Supplementary note: sequential mutation of a nanobody against a retropepsin-domain protein

The target was the retropepsins domain-containing protein from Candidatus Hakubella thermalkaliphila, possibly one domain of a longer chain: MAYESKYDSDNFKPPAPIIRCSVSNPASPLKTEPVTVIGLVDSGAGITCIPLEVIRELDLKPVDVRTIYAYDGTGERKVIYSAGVHLPTSESPIIRVVGTEDDHALIGRDILNKWKLILNGPQEQLIVE
The binder was a nanobody, numbered, like the target, sequentially along the chain shown: QVQLVESGGGLVQTGDSLRLSCAASGRTSSIAIMGWFRQAPGKERELVAAIDVKYGATYYADFAKGRFTISRDNAKNMLYLRMSSLKPEDTAVYYCAAAVKFNPTVKAEDYDYWGQGTQVTVSS

Co-folded model of the target and the binder:
Amino acid sequence: MAYESKYDSDNFKPPAPIIRCSVSNPASPLKTEPVTVIGLVDSGAGITCIPLEVIRELDLKPVDVRTIYAYDGTGERKVIYSAGVHLPTSESPIIRVVGTEDDHALIGRDILNKWKLILNGPQEQLIVE
Amino acid sequence: QVQLVESGGGLVQTGDSLRLSCAASGRTSSIAIMGWFRQAPGKERELVAAIDVKYGATYYADFAKGRFTISRDNAKNMLYLRMSSLKPEDTAVYYCAAAVKFNPTVKAEDYDYWGQGTQVTVSS
Repeated sequence: MAYESKYDSDNFKPPAPIIRCSVSNPASPLKTEPVTVIGLVDSGAGITCIPLEVIRELDLKPVDVRTIYAYDGTGERKVIYSAGVHLPTSESPIIRVVGTEDDHALIGRDILNKWKLILNGPQEQLIVE
Repeated sequence: QVQLVESGGGLVQTGDSLRLSCAASGRTSSIAIMGWFRQAPGKERELVAAIDVKYGATYYADFAKGRFTISRDNAKNMLYLRMSSLKPEDTAVYYCAAAVKFNPTVKAEDYDYWGQGTQVTVSS
């Protein structure tokens, strides 16, 4: 399966590689409808982040607490959730995620390292093979 | 309700190109993703290509990559599949499909509306 998308220049300056994905509650897959989110491709993130609003909407329950380190090396304790993260290019894994105050998800290296990912800046084009 | 009508199928030779069209009518503003599927005799229906209606992101099966191009004309509610370098194994009925809910998985079961299909036959 190959996926191609233009960068988003409407919501991000400079234009950013995004993938539309959906998030589900793996404990209640028939009970709650998946929620669609914009996922920003972020190779600087080690762990995928889901908007807190989505976590509340899906009623995701904490499964752990872990220290997550920012780019500058500072540590912060974050609540960990188990989520189904549905992406167009791979099987939709159940993974451990953290919450974010942003209204978009961050797709981190926990997902990205499984892909042949091409970020073509001059063409503002994202390709996943 | 959404109605989908395919056209453009036919008999062609190996190496030829062909463009399929799909006209969408009805409550088309509710469509989140559109796609082309194909089914050869005795085989399961399989994705060829899909397009995210809002963001224009495209999805291609491995056999279609580099040979087929999906595109959409939003103003005319038309979906296209340009097929090039056709091979006998591309012989199938090709179906246009649409889903009102965005599901990033490209499984046939996630699509709500289907066209009648158009036959593509590729001879040696």
All structures and binding effects described here were computed from structure-based predictions; none was measured.

The first mutant carried two mutations in the third binding loop (CDR3) of the nanobody: leucine in place of Phe102 and valine in place of Pro104. In the starting design, Phe102 lay against Arg20 and Cys21 on a target strand, while Pro104 rested on His86, Leu87 and Pro88, where a strand runs into a loop. Summary for the pair: a predicted setback, and a large one, so the starting design remained the current lead. The model did not settle on a placement for either new side chain, so their contacts are unknown. Leucine and valine are both greasy, but leucine lacks the flat aromatic face that phenylalanine could lay against Arg20, which may have contributed. The two effects cannot be separated here.

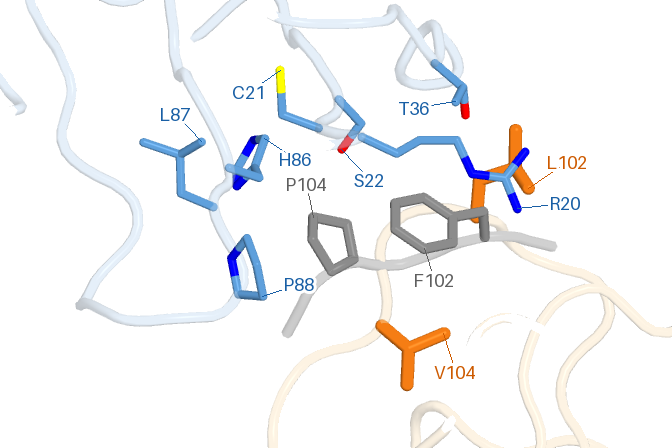
Close-up of leucine in place of Phe102 and valine in place of Pro104, with the old side chains gray, the new ones orange and target residues Arg20, Cys21, Ser22, Thr36, His86, Leu87 and Pro88 blue; the mutant is laid onto the earlier design's pose. Dashes in these pictures mark polar contacts in a single prediction; the text follows the consensus of the predictions, so the two can differ.

The next mutant had phenylalanine in place of Tyr111, a CDR3 residue with no steady contact to the target. The mutation removes one hydroxyl group and keeps the ring. With phenylalanine at 111, binding to the target was predicted to be stronger than for the running best, and this mutant became the current lead. Phe111 also made no steady target contact, and the packing of the binder's Val106 on the target's Met1 was no longer seen. The contacts therefore do not explain the gain; an effect inside the nanobody, where a less polar ring might sit more comfortably, is only a possibility.

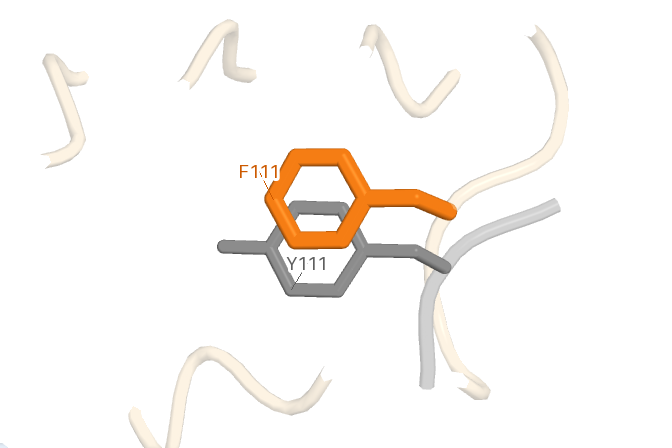
Close-up of phenylalanine in place of Tyr111; no target residue is close enough to be drawn.

Two mutations were then combined on that lead: asparagine in place of Gly56, in the second binding loop (CDR2), and aspartate in place of Phe102. Gly56 had no steady target contact, and Phe102 now packed on Arg20 alone. The pair on the target: probable impairment, predicted to be severe, and the lead was unchanged. Neither new side chain was placed with confidence. Aspartate could in principle attract the positive Arg20, but it is small and charged and offers none of the greasy aromatic surface of phenylalanine. That is a plausible reason for the loss, though the share due to asparagine at 56 is unknown.

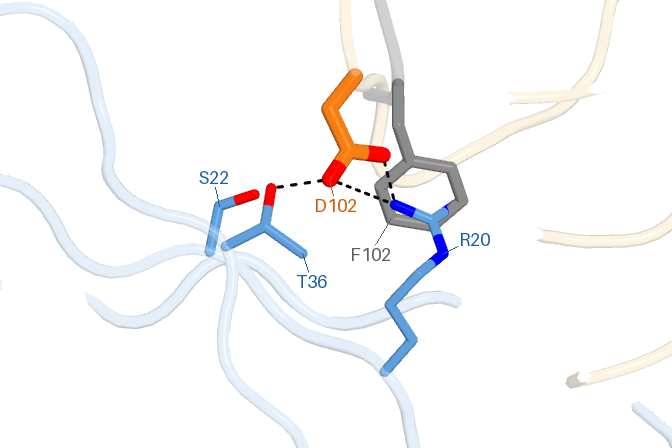
Close-up of aspartate in place of Phe102, from the mutant that also carries asparagine in place of Gly56, with target residues Arg20, Ser22 and Thr36.

Histidine in place of Phe102 tested the same position alone. The residue being replaced still packed on the target's Arg20. If the binder took on this histidine, its engagement with the target would likely be strongly impaired, and the lead was kept. No reliable position emerged for His102. Histidine is also aromatic, but its ring is smaller and more polar, so an aromatic ring of any kind does not appear to be sufficient here.

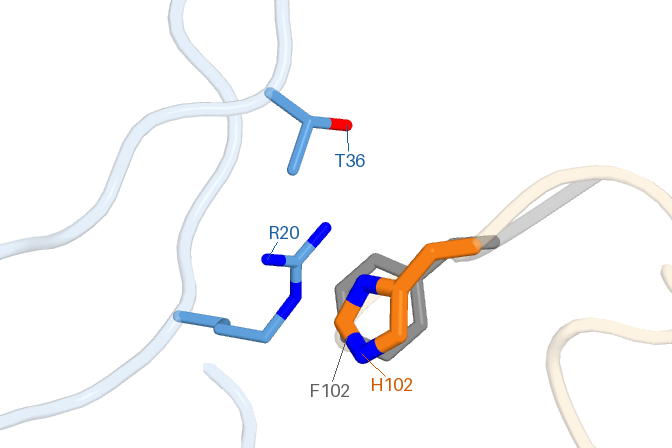
Close-up of histidine in place of Phe102, with target residues Arg20 and Thr36.

The following mutant had arginine in place of Phe102, again exchanging the ring that lay on Arg20. Annotation for arginine at 102: affinity-reducing by prediction, with a large effect; the lead stood. The new side chain could not be placed dependably. Arginine is long enough to reach the target, but it would bring a positive charge towards the positive Arg20, and repulsion between the two is a likely contributor.

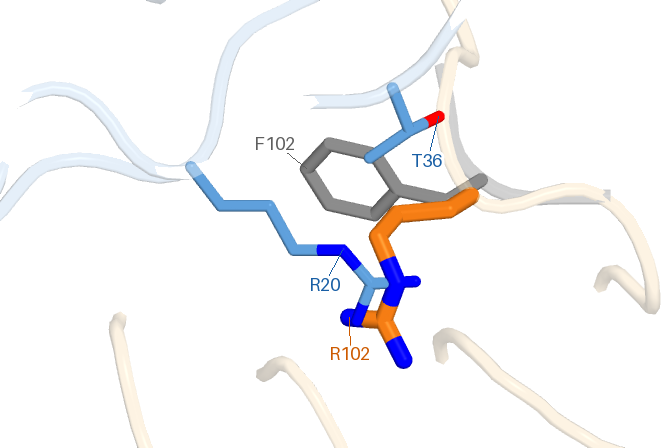
Close-up of arginine in place of Phe102, with target residues Arg20 and Thr36; the mutant is laid onto the earlier design's pose.

Another double mutant combined tryptophan in place of Phe102 with leucine in place of Pro104. Before the change, Phe102 packed on Arg20, and Pro104 touched Ser22, His86, Leu87 and Pro88. Summary for the pair: a large predicted setback, with no change of lead. This time the new residues were placed. Trp102 packed on Arg20 and Thr36, and Leu104 kept His86, Leu87 and Pro88 but not Ser22. The whole pose shifted, however. The binder's Lys54 gained salt bridges with Asp8 and Asp10 of the target, and the backbone of Tyr55 gained a hydrogen bond with Lys6, while the backbone hydrogen bond from Thr58 to Glu4 was lost, along with packing by Tyr55 on Ile38 and by Tyr59 on Met1. The larger tryptophan may not fit in the original arrangement, but the leucine could equally be responsible.

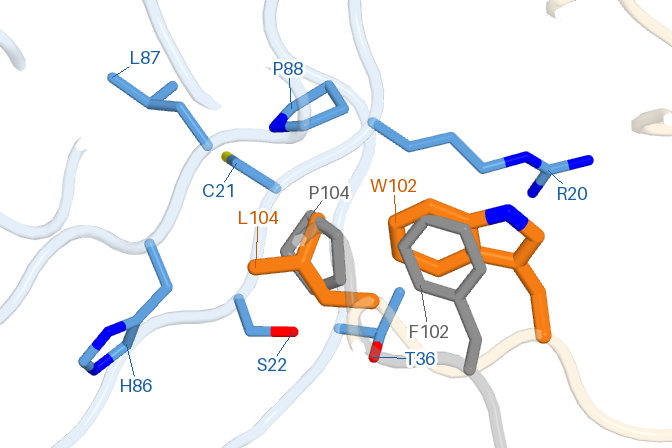
Close-up of tryptophan in place of Phe102 and leucine in place of Pro104, with target residues Arg20, Cys21, Ser22, Thr36, His86, Leu87 and Pro88.

Isoleucine in place of Lys101 came next. Lys101, in CDR3, formed a salt bridge with Glu33 in a target loop. With isoleucine there, binding to the target was predicted to be weaker than for the running best, so the mutation was not carried forward. Ile101 had no steady contact with the target. An uncharged side chain cannot pair with the negative Glu33, which probably accounts for the loss.

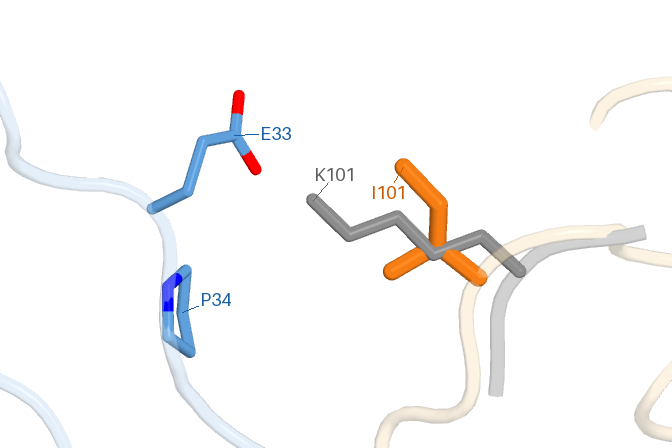
Close-up of isoleucine in place of Lys101, with target residues Glu33 and Pro34.

Methionine in place of Ala99 altered the start of CDR3, at a residue that made no steady target contact. Methionine at 99 on the target: probable improvement, and the mutant, which retained Phe111, became the current lead. Met99 did not touch the target steadily either. Its neighbours did more: Phe102 now also packed on Cys21 and Thr36, and Val106 again packed on Met1. The longer, greasy side chain may support the loop from behind, an inference from these indirect gains.

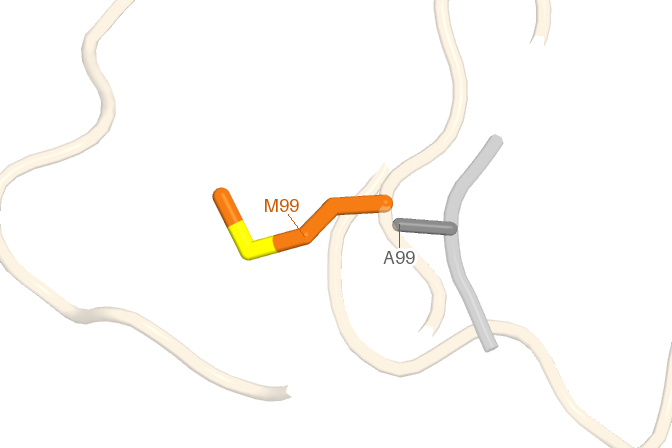
Close-up of methionine in place of Ala99; no target residue is close enough to be drawn.

Arginine in place of Lys101 revisited the salt bridge with Glu33. If the binder took on this arginine, its engagement with the target would likely be preserved, and the lead was left as it was. Arg101 formed a salt bridge with the same glutamate. Both side chains are long and positively charged, which probably explains why they were interchangeable in the prediction.

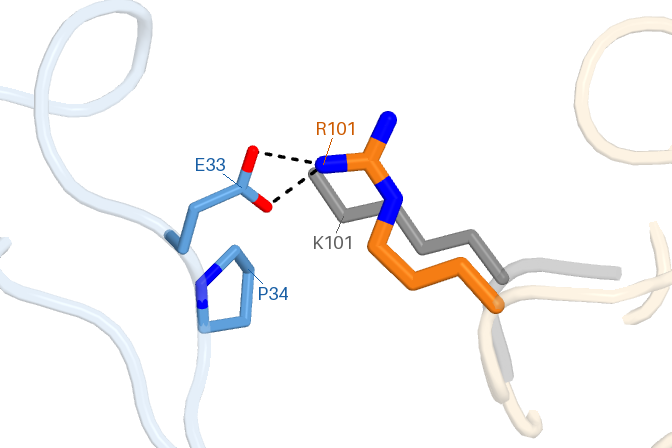
Close-up of arginine in place of Lys101, with target residues Glu33 and Pro34.

In CDR2, tryptophan was put in place of Asp52, which formed a salt bridge with the target's Arg20. Annotation for tryptophan at 52: affinity-reducing by prediction, and heavily so; the lead did not change. The model gave no trustworthy position for Trp52. The mutation swaps a small negative side chain for a bulky neutral one, so the loss of the charge pair with Arg20 is a reasonable explanation.

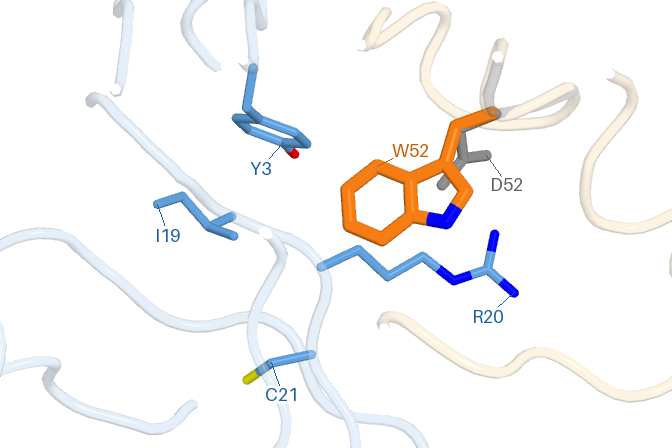
Close-up of tryptophan in place of Asp52, with target residues Tyr3, Ile19, Arg20 and Cys21; the mutant is laid onto the earlier design's pose.

Methionine in place of Tyr55 changed another CDR2 residue, one that packed on Arg20 and Ile38 of the target. Summary for methionine at 55: a neutral change by prediction, and Tyr55 was retained. Met55 kept Arg20 and packed on Ile18 instead of Ile38. Methionine is flexible and greasy, so it may have replaced one isoleucine contact with another at little cost.

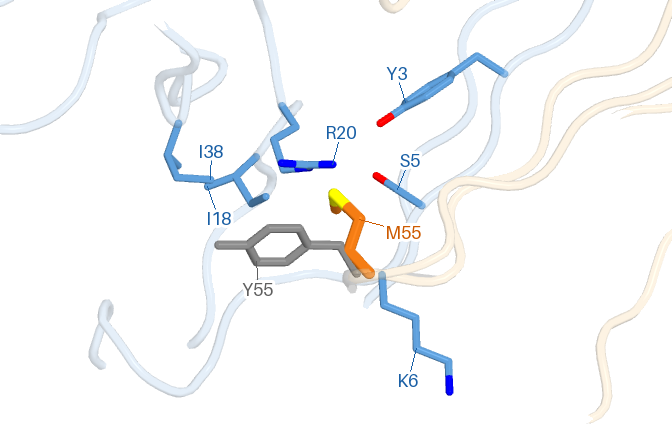
Close-up of methionine in place of Tyr55, with target residues Tyr3, Ser5, Lys6, Ile18, Arg20 and Ile38.

Valine in place of Pro104 was then tried by itself. Pro104 was packing on His86, Leu87 and Pro88. With valine in place, binding to the target was predicted to be much weaker than for the running best, and the lead kept its proline. Val104 touched the same three residues, so the listed contacts do not explain the drop. Proline stiffens a backbone in a way valine does not, and a looser loop is one possible cause.

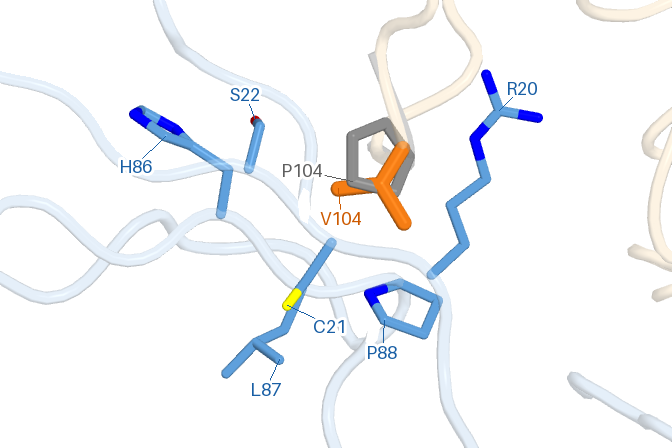
Close-up of valine in place of Pro104, with target residues Arg20, Cys21, Ser22, His86, Leu87 and Pro88.

Two mutations followed together: lysine in place of Thr58 in CDR2 and leucine in place of Val100 in CDR3. The backbone of Thr58 formed a hydrogen bond with the backbone of Glu4 on a target strand; Val100 had no steady target contact. The pair on the target: probable improvement, and both mutations were carried forward, joining Phe111 and Met99 in the current lead. The backbone hydrogen bond to Glu4 survived at Lys58, and Leu100 gained no steady contact. Lysine's positive charge near the negative Glu4 could help, but no salt bridge was seen, and the gain cannot be assigned to either mutation.

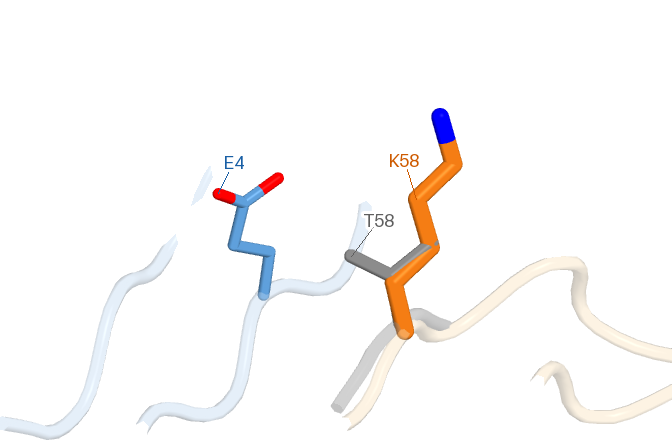
Close-up of lysine in place of Thr58, from the mutant that also carries leucine in place of Val100, with target residue Glu4.

Leucine in place of Pro104 was now tested without a partner. In this lead Pro104 packed on Cys21, His86, Leu87 and Pro88. If the binder took on this leucine, its engagement with the target would likely be severely impaired, so proline stayed. Leu104 kept only the contact with His86. Leucine is greasy enough for this surface, so greasiness alone does not seem to meet the need; as with valine, the loss of proline's rigidity may matter.

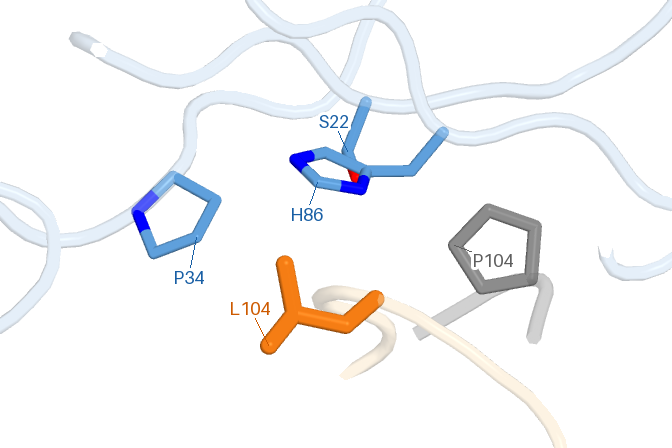
Close-up of leucine in place of Pro104, with target residues Ser22, Pro34 and His86; the old binder is laid onto the new pose.

Asparagine in place of Ala57 changed a small CDR2 residue that packed on Tyr3 and Ser5, both on a target strand. Annotation for asparagine at 57: affinity-reducing by prediction, and Ala57 was kept. Asn57 still packed on both residues and added hydrogen bonds to them, so the contact list alone would have suggested the opposite. The bulk and polarity of asparagine may carry a cost in a place that suits a small side chain.

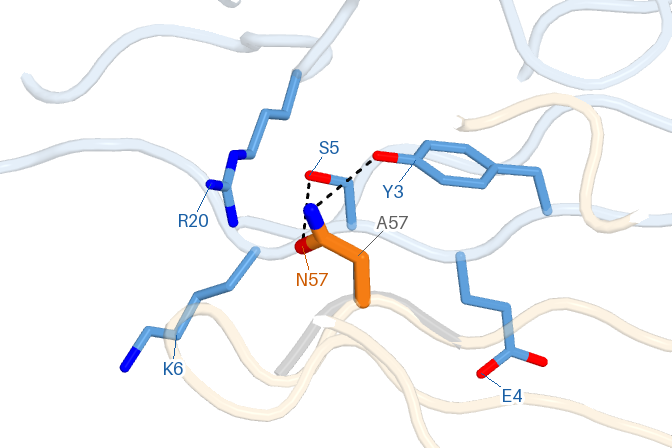
Close-up of asparagine in place of Ala57, with target residues Tyr3, Glu4, Ser5, Lys6 and Arg20.

Leucine in place of Tyr59 affected a CDR2 residue that packed on Met1, Tyr3 and Pro88. Summary for leucine at 59: a neutral change by prediction, and the lead kept its tyrosine. Leu59 held Met1 and Tyr3 but not Pro88, while the binder's Pro104 gained packing on Ser22. Leucine is greasy enough to cover much of the same surface, which may be why little was lost.

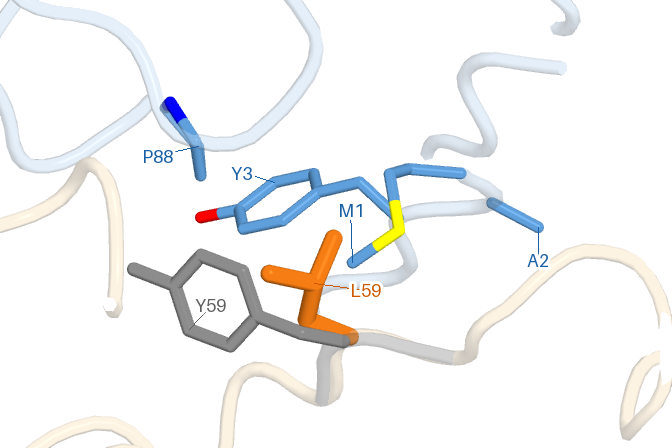
Close-up of leucine in place of Tyr59, with target residues Met1, Ala2, Tyr3 and Pro88.

The best design overall was therefore the lead carrying phenylalanine at 111, methionine at 99, lysine at 58 and leucine at 100. It was predicted to bind far better than the starting design, with a confidently modelled interface: QVQLVESGGGLVQTGDSLRLSCAASGRTSSIAIMGWFRQAPGKERELVAAIDVKYGAKYYADFAKGRFTISRDNAKNMLYLRMSSLKPEDTAVYYCAAMLKFNPTVKAEDFDYWGQGTQVTVSS

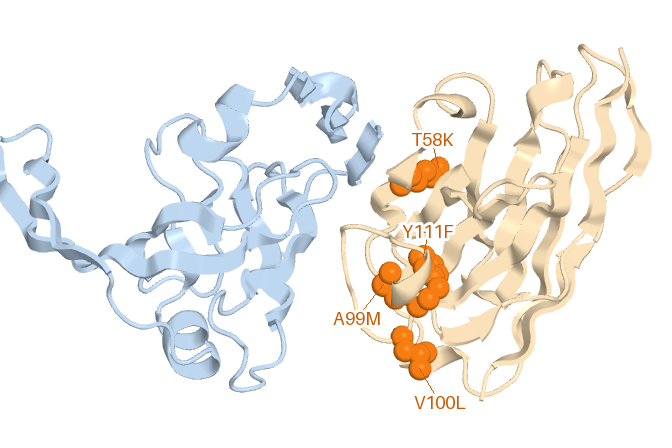
The whole final complex, with the target in pale blue, the binder in pale orange and the side chains that differ from the start as orange spheres.

Taken together, the predictions favor a binder that meets this target with a few specific side chains. Position 102 calls for phenylalanine against Arg20, Cys21 and Thr36: histidine and arginine each failed alone, while leucine, aspartate and tryptophan failed only in company with other mutations. Position 104 calls for proline beside His86, Leu87 and Pro88, since valine and leucine each brought a large loss alone. Position 101 needs a long positive side chain, lysine or arginine, to pair with Glu33. Position 52 favors aspartate opposite Arg20, and a bulky neutral tryptophan there should be avoided. Position 57 is better left as small alanine than given asparagine, even though asparagine adds hydrogen bonds.

Positions 55 and 59 are more tolerant, accepting methionine and leucine respectively in place of tyrosine. The backbone hydrogen bonds from positions 58 and 60 to Glu4 and Ala2, the side-chain hydrogen bond from Asp62 to the backbone of Met1 and the salt bridge from Lys65 to Glu129 complete the modelled interface; of these positions only 58 was varied, and its lysine arrived together with leucine at 100. Finally, residues without steady target contact deserve attention: phenylalanine at 111 and methionine at 99 each brought a predicted gain without touching the target steadily themselves.